Side-chain changes in a minibinder against an Aeromicrobium TY-Chap domain

The target was a TY-Chap domain-containing protein from Aeromicrobium sp., possibly just one domain of it. The site combined a β-sheet face of hydrophobic and charged residues with neighbouring loops rich in glycine and proline.

Target sequence: MPDDPFQDHLRAALASLVPGSFLLLEETLPERRGLGRLLGRGTPGRFVQARRDEDGADLLLEAIGPAGLGGGHPMDDTTLARLRSLGWLAPGDAGWAQVGGPLLRVFLPWSDLDRAAAMLVDTLRTLDVDPDTVRTTLG

Starting binder, 83 residues: SEEEEARELERRLRRLLRRLRGRDEAARFYRAALRARLRRLRAGRRDVRKVSFEFGGRSSIISARILLRMAAYDARQRAARRR

All structures and binding changes here are a model's predictions, not measurements. A script chose changes to the binder, and each mutant was compared with its parent, the best design up to that point.

The first mutant, R58Y, replaced an arginine in the binder's second strand that lay against target Phe107. It was predicted to weaken binding greatly. No reliable pose emerged, and the contacts did not explain why. The parent was kept.

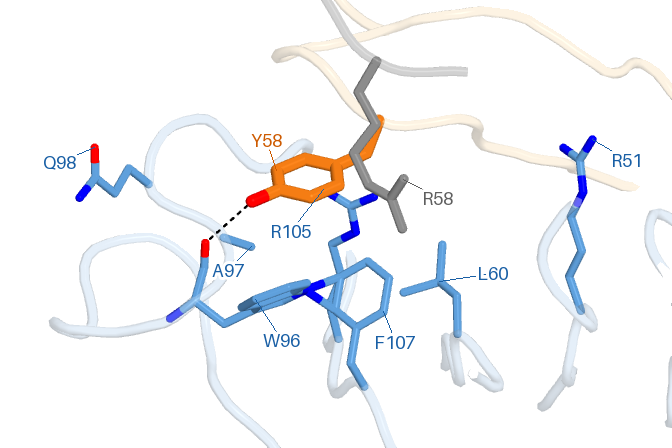
R58Y near target Arg51, Arg105 and Phe107, with the old side chain gray, the new one orange and target residues blue. The close-ups each come from a single predicted structure, whose polar contacts are dashed; some don't hold up in repeat predictions, and the text doesn't count them.

Y73W enlarged a ring on the binder's third helix that rested on target Thr43, Pro44 and Gly72. Binding would probably be badly compromised, and the change was dropped. The complex could not be modelled with confidence; the bulkier indole may have fitted poorly between these loops.

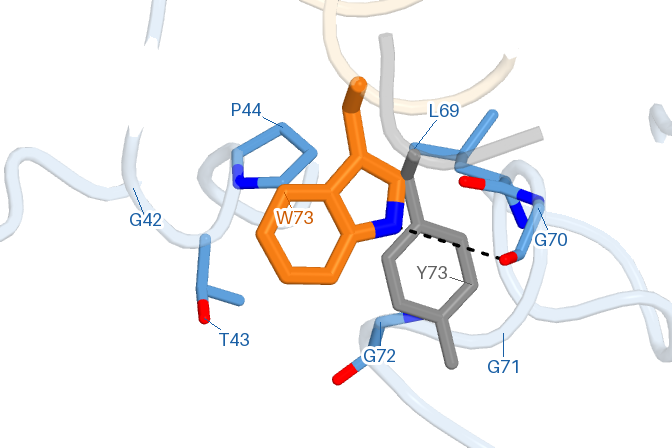
Y73W beside target Thr43, Pro44 and Gly72.

S60N changed a second-strand serine that only grazed target Arg105. The predicted complex was more stable, and this mutant became the parent. Binder Asn60 formed a hydrogen bond with that arginine, probably because its longer amide side chain brought an acceptor within reach.

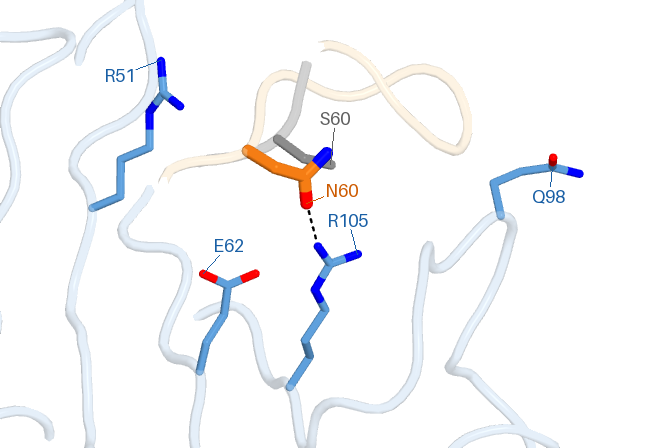
S60N with target Arg51, Glu62 and Arg105.

A26S/S59D altered a second-helix alanine touching target Gly70 and Pro102, and a second-strand serine hydrogen-bonded to target Arg51, partly through the backbone. Predicted binding fell sharply, with no dependable pose, and both were discarded. Either polarity in a tight contact or disturbance of the strand could have been responsible.

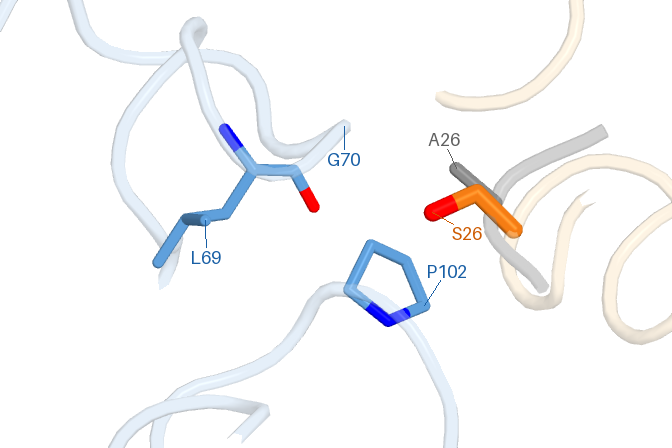
A26S beside target Leu69, Gly70 and Pro102.

N60L/Q77R replaced the asparagine bonded to target Arg105 and a third-helix glutamine with no lasting target contact. The pair was predicted to weaken binding severely and was not kept. The binder's placement became uncertain. Leucine cannot make the side-chain hydrogen bond, a plausible cause, although Q77R could also have contributed.

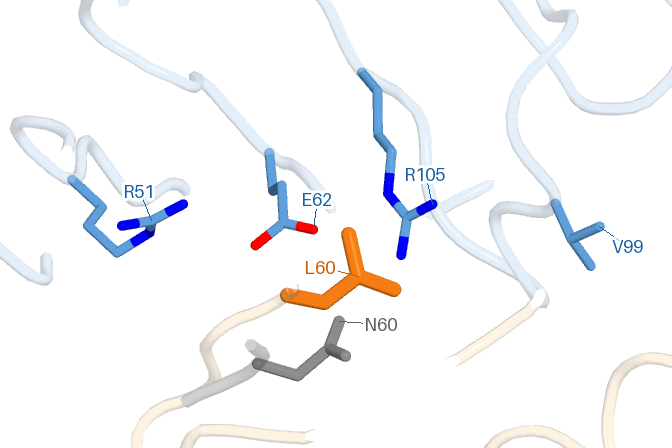
N60L with target Glu62, Val99 and Arg105.

F29L changed a second-helix phenylalanine lying on target Gly101 and Pro102. Binding would probably suffer greatly, so the phenylalanine stayed. No convincing pose was found. Glycine and proline offer a shallow surface that a flat ring may cover better than branched leucine.

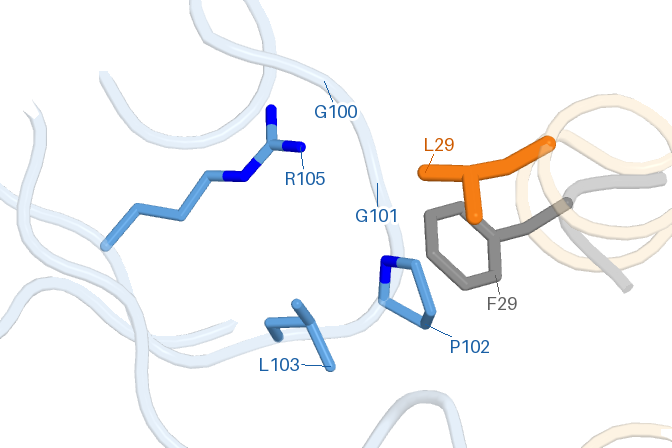
F29L against target Gly100, Gly101 and Pro102.

R69F replaced a third-helix arginine that leaned on target Leu29 and Pro44. The complex was predicted to be far less stable, and the parent stood. With no trustworthy pose the reason was unclear, but arginine can lay its flexible stem on nonpolar groups while keeping its tip in water, which a rigid ring cannot.

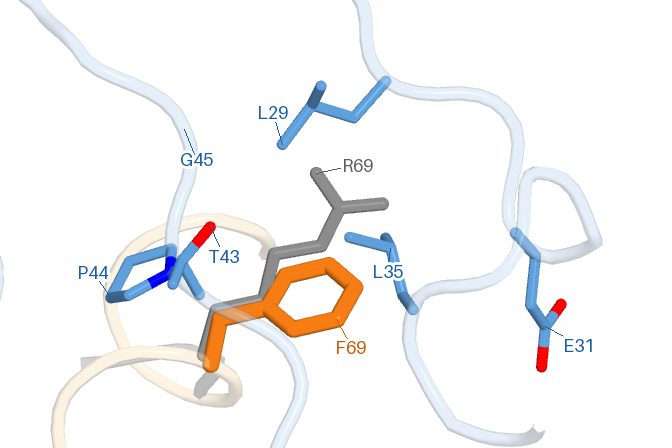
R69F, laid onto the earlier design's pose, near target Leu29 and Pro44.

M70I changed the next residue of that helix, which nestled against target Pro44 and Phe47. It strongly reduced predicted binding and was rejected. The model settled on no clear complex. Isoleucine is also hydrophobic, but being shorter and β-branched it perhaps lacked methionine's reach.

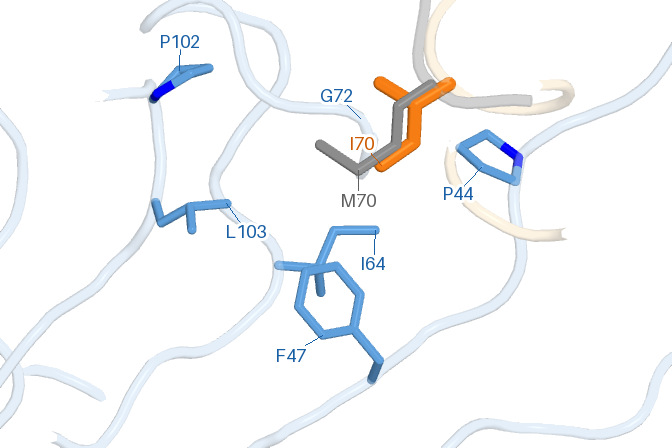
M70I among target Pro44, Phe47 and Leu103.

Y30T replaced a second-helix tyrosine that hydrogen-bonded to the backbone of target Gly70 and touched target Pro102. Binding was predicted to weaken greatly, and the tyrosine was retained. The pose was unreliable; threonine was probably too short to supply either contact.

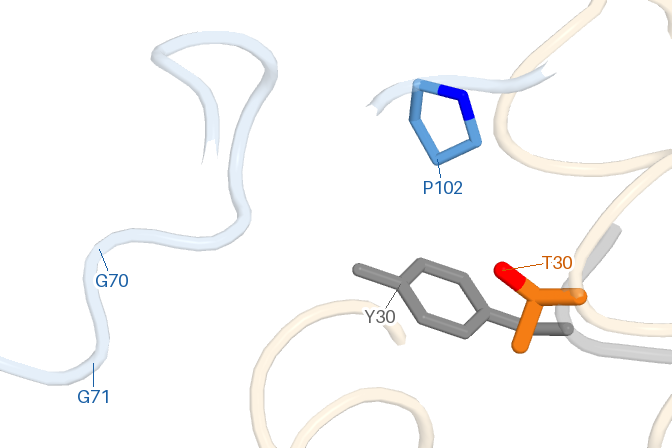
Y30T near target Gly70, Gly71 and Pro102.

F29M returned to the binder ring covering target Gly101 and Pro102. Binding would again probably be much poorer, so the parent was unchanged. As with leucine, no firm pose resulted, suggesting that this spot called for an aromatic face and not merely hydrophobicity.

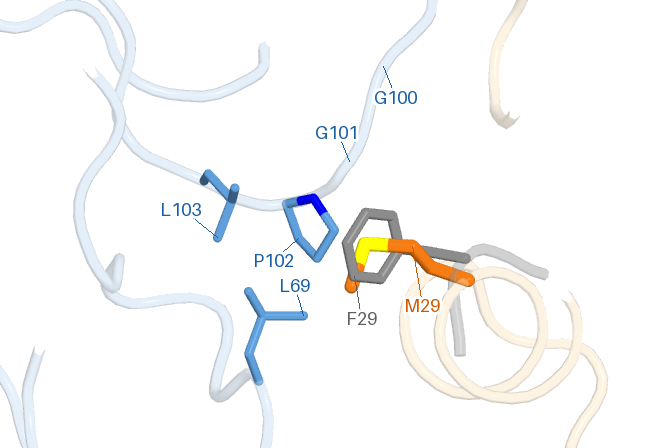
F29M against target Gly101, Pro102 and Leu103.

F29Y/R58Y added a hydroxyl to that ring and replaced binder Arg58, which in this parent touched target Phe107 and sat near the like charge of target Arg105. The predicted complex was more stable, and both changes were carried forward. Binder Tyr29 kept the glycine and proline contacts, while binder Tyr58 met target Arg51, Leu60, Val99 and Phe107. Broader packing and relief of repulsion may have helped, but neither change could be credited alone. R58Y had fared very badly in the starting binder, so its effect apparently depended on Asn60, Tyr29 or both.

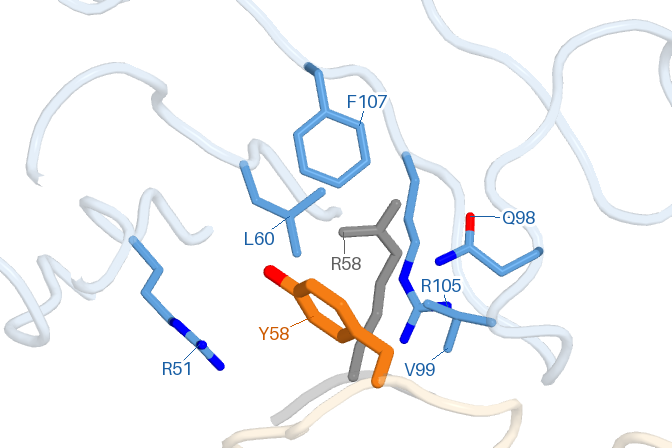
R58Y among target Arg51, Leu60, Val99, Arg105 and Phe107.

R12F changed a first-helix arginine that just brushed target Gly40. It cut predicted binding steeply and was discarded. No credible pose remained, a result that so marginal a contact did not explain.

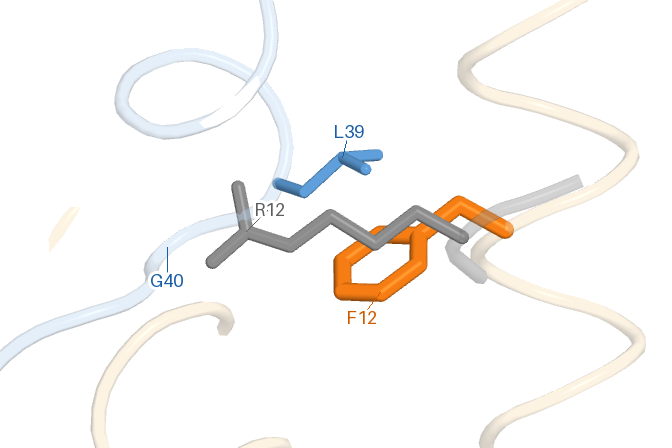
R12F near target Leu39 and Gly40.

A26Q lengthened the binder alanine sitting against target Gly70. It was predicted to weaken binding drastically, and alanine stayed. The complex was poorly defined. Together with the earlier serine-containing mutant, this suggested little tolerance for added size or polarity so close to the target backbone.

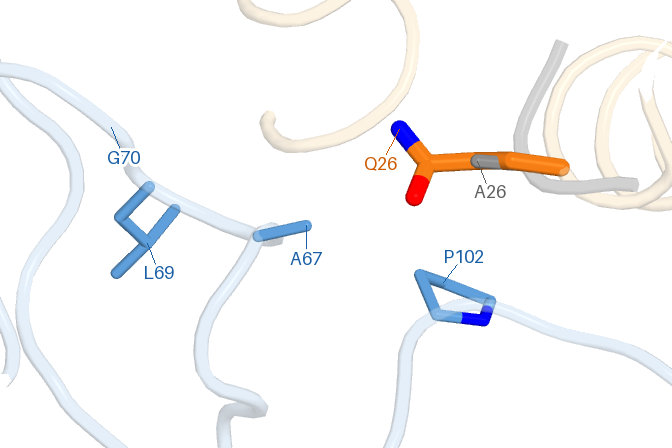
A26Q beside target Ala67, Gly70 and Pro102.

I61Q replaced a second-strand isoleucine that pressed on target Phe22 and Arg51 and made a backbone hydrogen bond with target Gln49. Binding would probably be seriously impaired, and the change was dropped. No secure pose was obtained. Glutamine probably offered a poorer partner for the phenyl ring and less support for a strand.

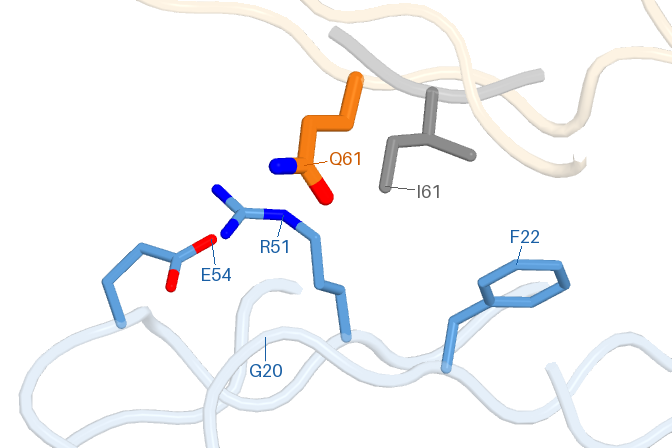
I61Q with target Phe22 and Arg51.

Y29W/Y30L changed both binder tyrosines on the second helix, the first lying on target Gly101 and Pro102, the second bonded to target Gly70 and touching the same proline. The predicted complex was much less stable, and neither was kept. The pose was uncertain. Leucine lacks the hydrogen-bonding hydroxyl and tryptophan may have been too large, but the effects could not be separated.

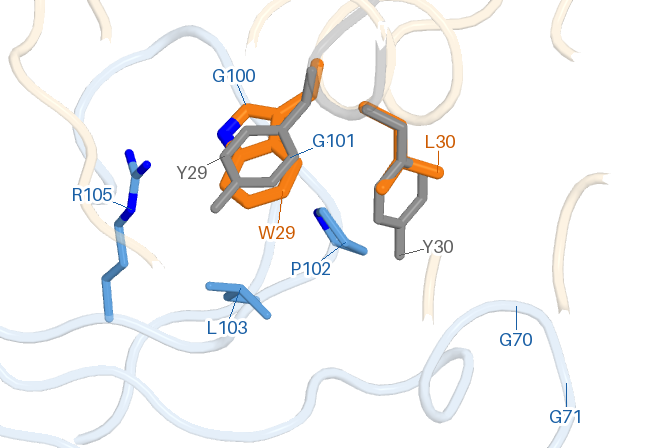
Y29W/Y30L beside target Gly70, Gly101 and Pro102.

K50F replaced a lysine in the binder's first strand that touched target Phe22. It improved predicted binding and gave a new parent. Binder Phe50 kept that contact and also reached target Leu24 and Thr137, probably covering this largely nonpolar patch of sheet better than a charged chain had.

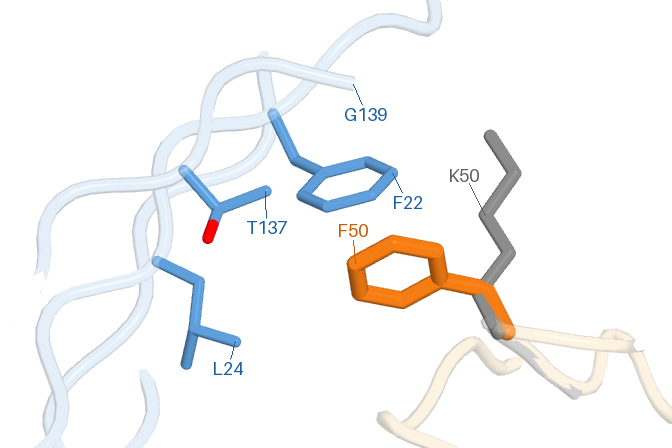
K50F against target Phe22, Leu24 and Thr137.

S59N/D74L changed the binder serine with a backbone hydrogen bond to target Arg51, and a third-helix aspartate that skimmed target Gly70. Binding was predicted to weaken greatly, so the parent remained. Binder Asn59 only grazed target Arg51 and Glu54, and binder Leu74 found no steady partner. Binder Tyr30 lost its bond to target Gly70, and binder Met70 left target Leu103. New contacts from binder Ala26 to target Pro102 and binder Leu68 to target Leu39 apparently did not compensate.

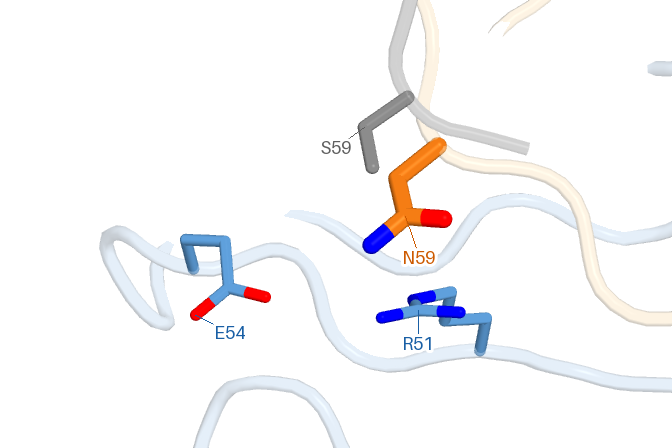
S59N near target Arg51 and Glu54.

S59N/I66Q combined the same strand change with replacement of a third-helix isoleucine packed against target Leu24, Glu26 and Phe47. Binding would probably be about the same, and the parent was retained. Binder Asn59 kept the backbone bond this time, hinting that D74L contributed to the previous loss. Binder Gln66 instead touched target Gly45 and hydrogen-bonded to its backbone, and binder Glu5 and Glu8 met target Leu35, with Glu5 also reaching target Leu38. These gains seemed to offset the loss of the isoleucine's packing, the salt bridge from binder Arg65 to target Glu26, and the contacts of binder Arg69 and Met70 with target Leu29 and Leu103, respectively.

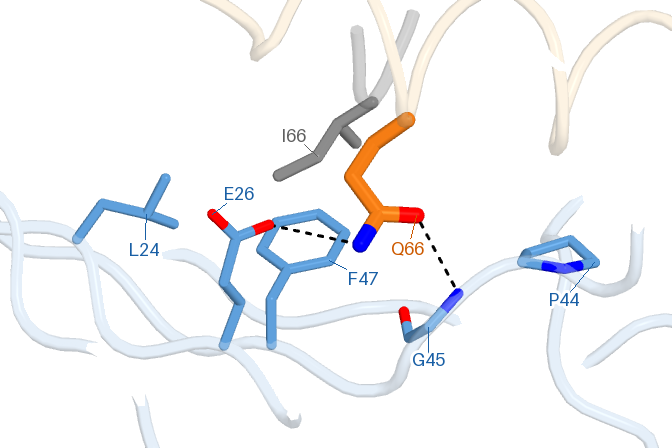
I66Q with target Leu24, Glu26, Gly45 and Phe47.

The best design carried F29Y/K50F/R58Y/S60N. It was predicted to bind far better than the start, with a confidently modelled interface, although binder Tyr58 held only its contact with target Val99 in this structure.

Final binder: SEEEEARELERRLRRLLRRLRGRDEAARYYRAALRARLRRLRAGRRDVRFVSFEFGGYSNIISARILLRMAAYDARQRAARRR

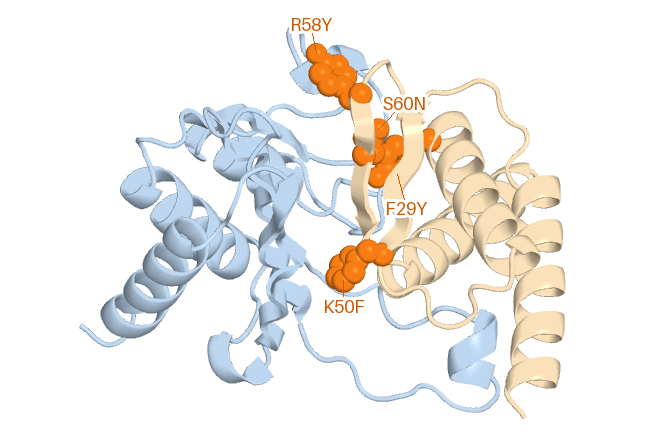
The final complex, with the target pale blue, the binder pale orange and side chains differing from the start as orange spheres.

On the target's sheet, the predictions favored hydrophobic cover with well-placed hydrogen bonds: binder Phe50 and Ile61 over target Phe22, backbone bonds from binder positions 59 and 61 to target Arg51 and Gln49, and binder Asn60 as an acceptor for target Arg105. Binder Tyr58 was favored only in combination with other changes. Binder Ile66 and the nearby Arg65 salt bridge appeared exchangeable for other contacts, without gain.

Against the target's loops, the predictions favored close shape matching: a small alanine at binder position 26, phenylalanine or tyrosine at 29 over target Gly101 and Pro102, and tyrosine at 30 to reach the target Gly70 backbone. Around target Pro44 they favored the flexible Arg69 and Met70 and the ring of Tyr73 on the binder. They argued against aliphatic replacements for the rings at binder positions 29 and 30, extra bulk at 26 or 73, a polar residue at 61, and phenylalanine at 12 or 69.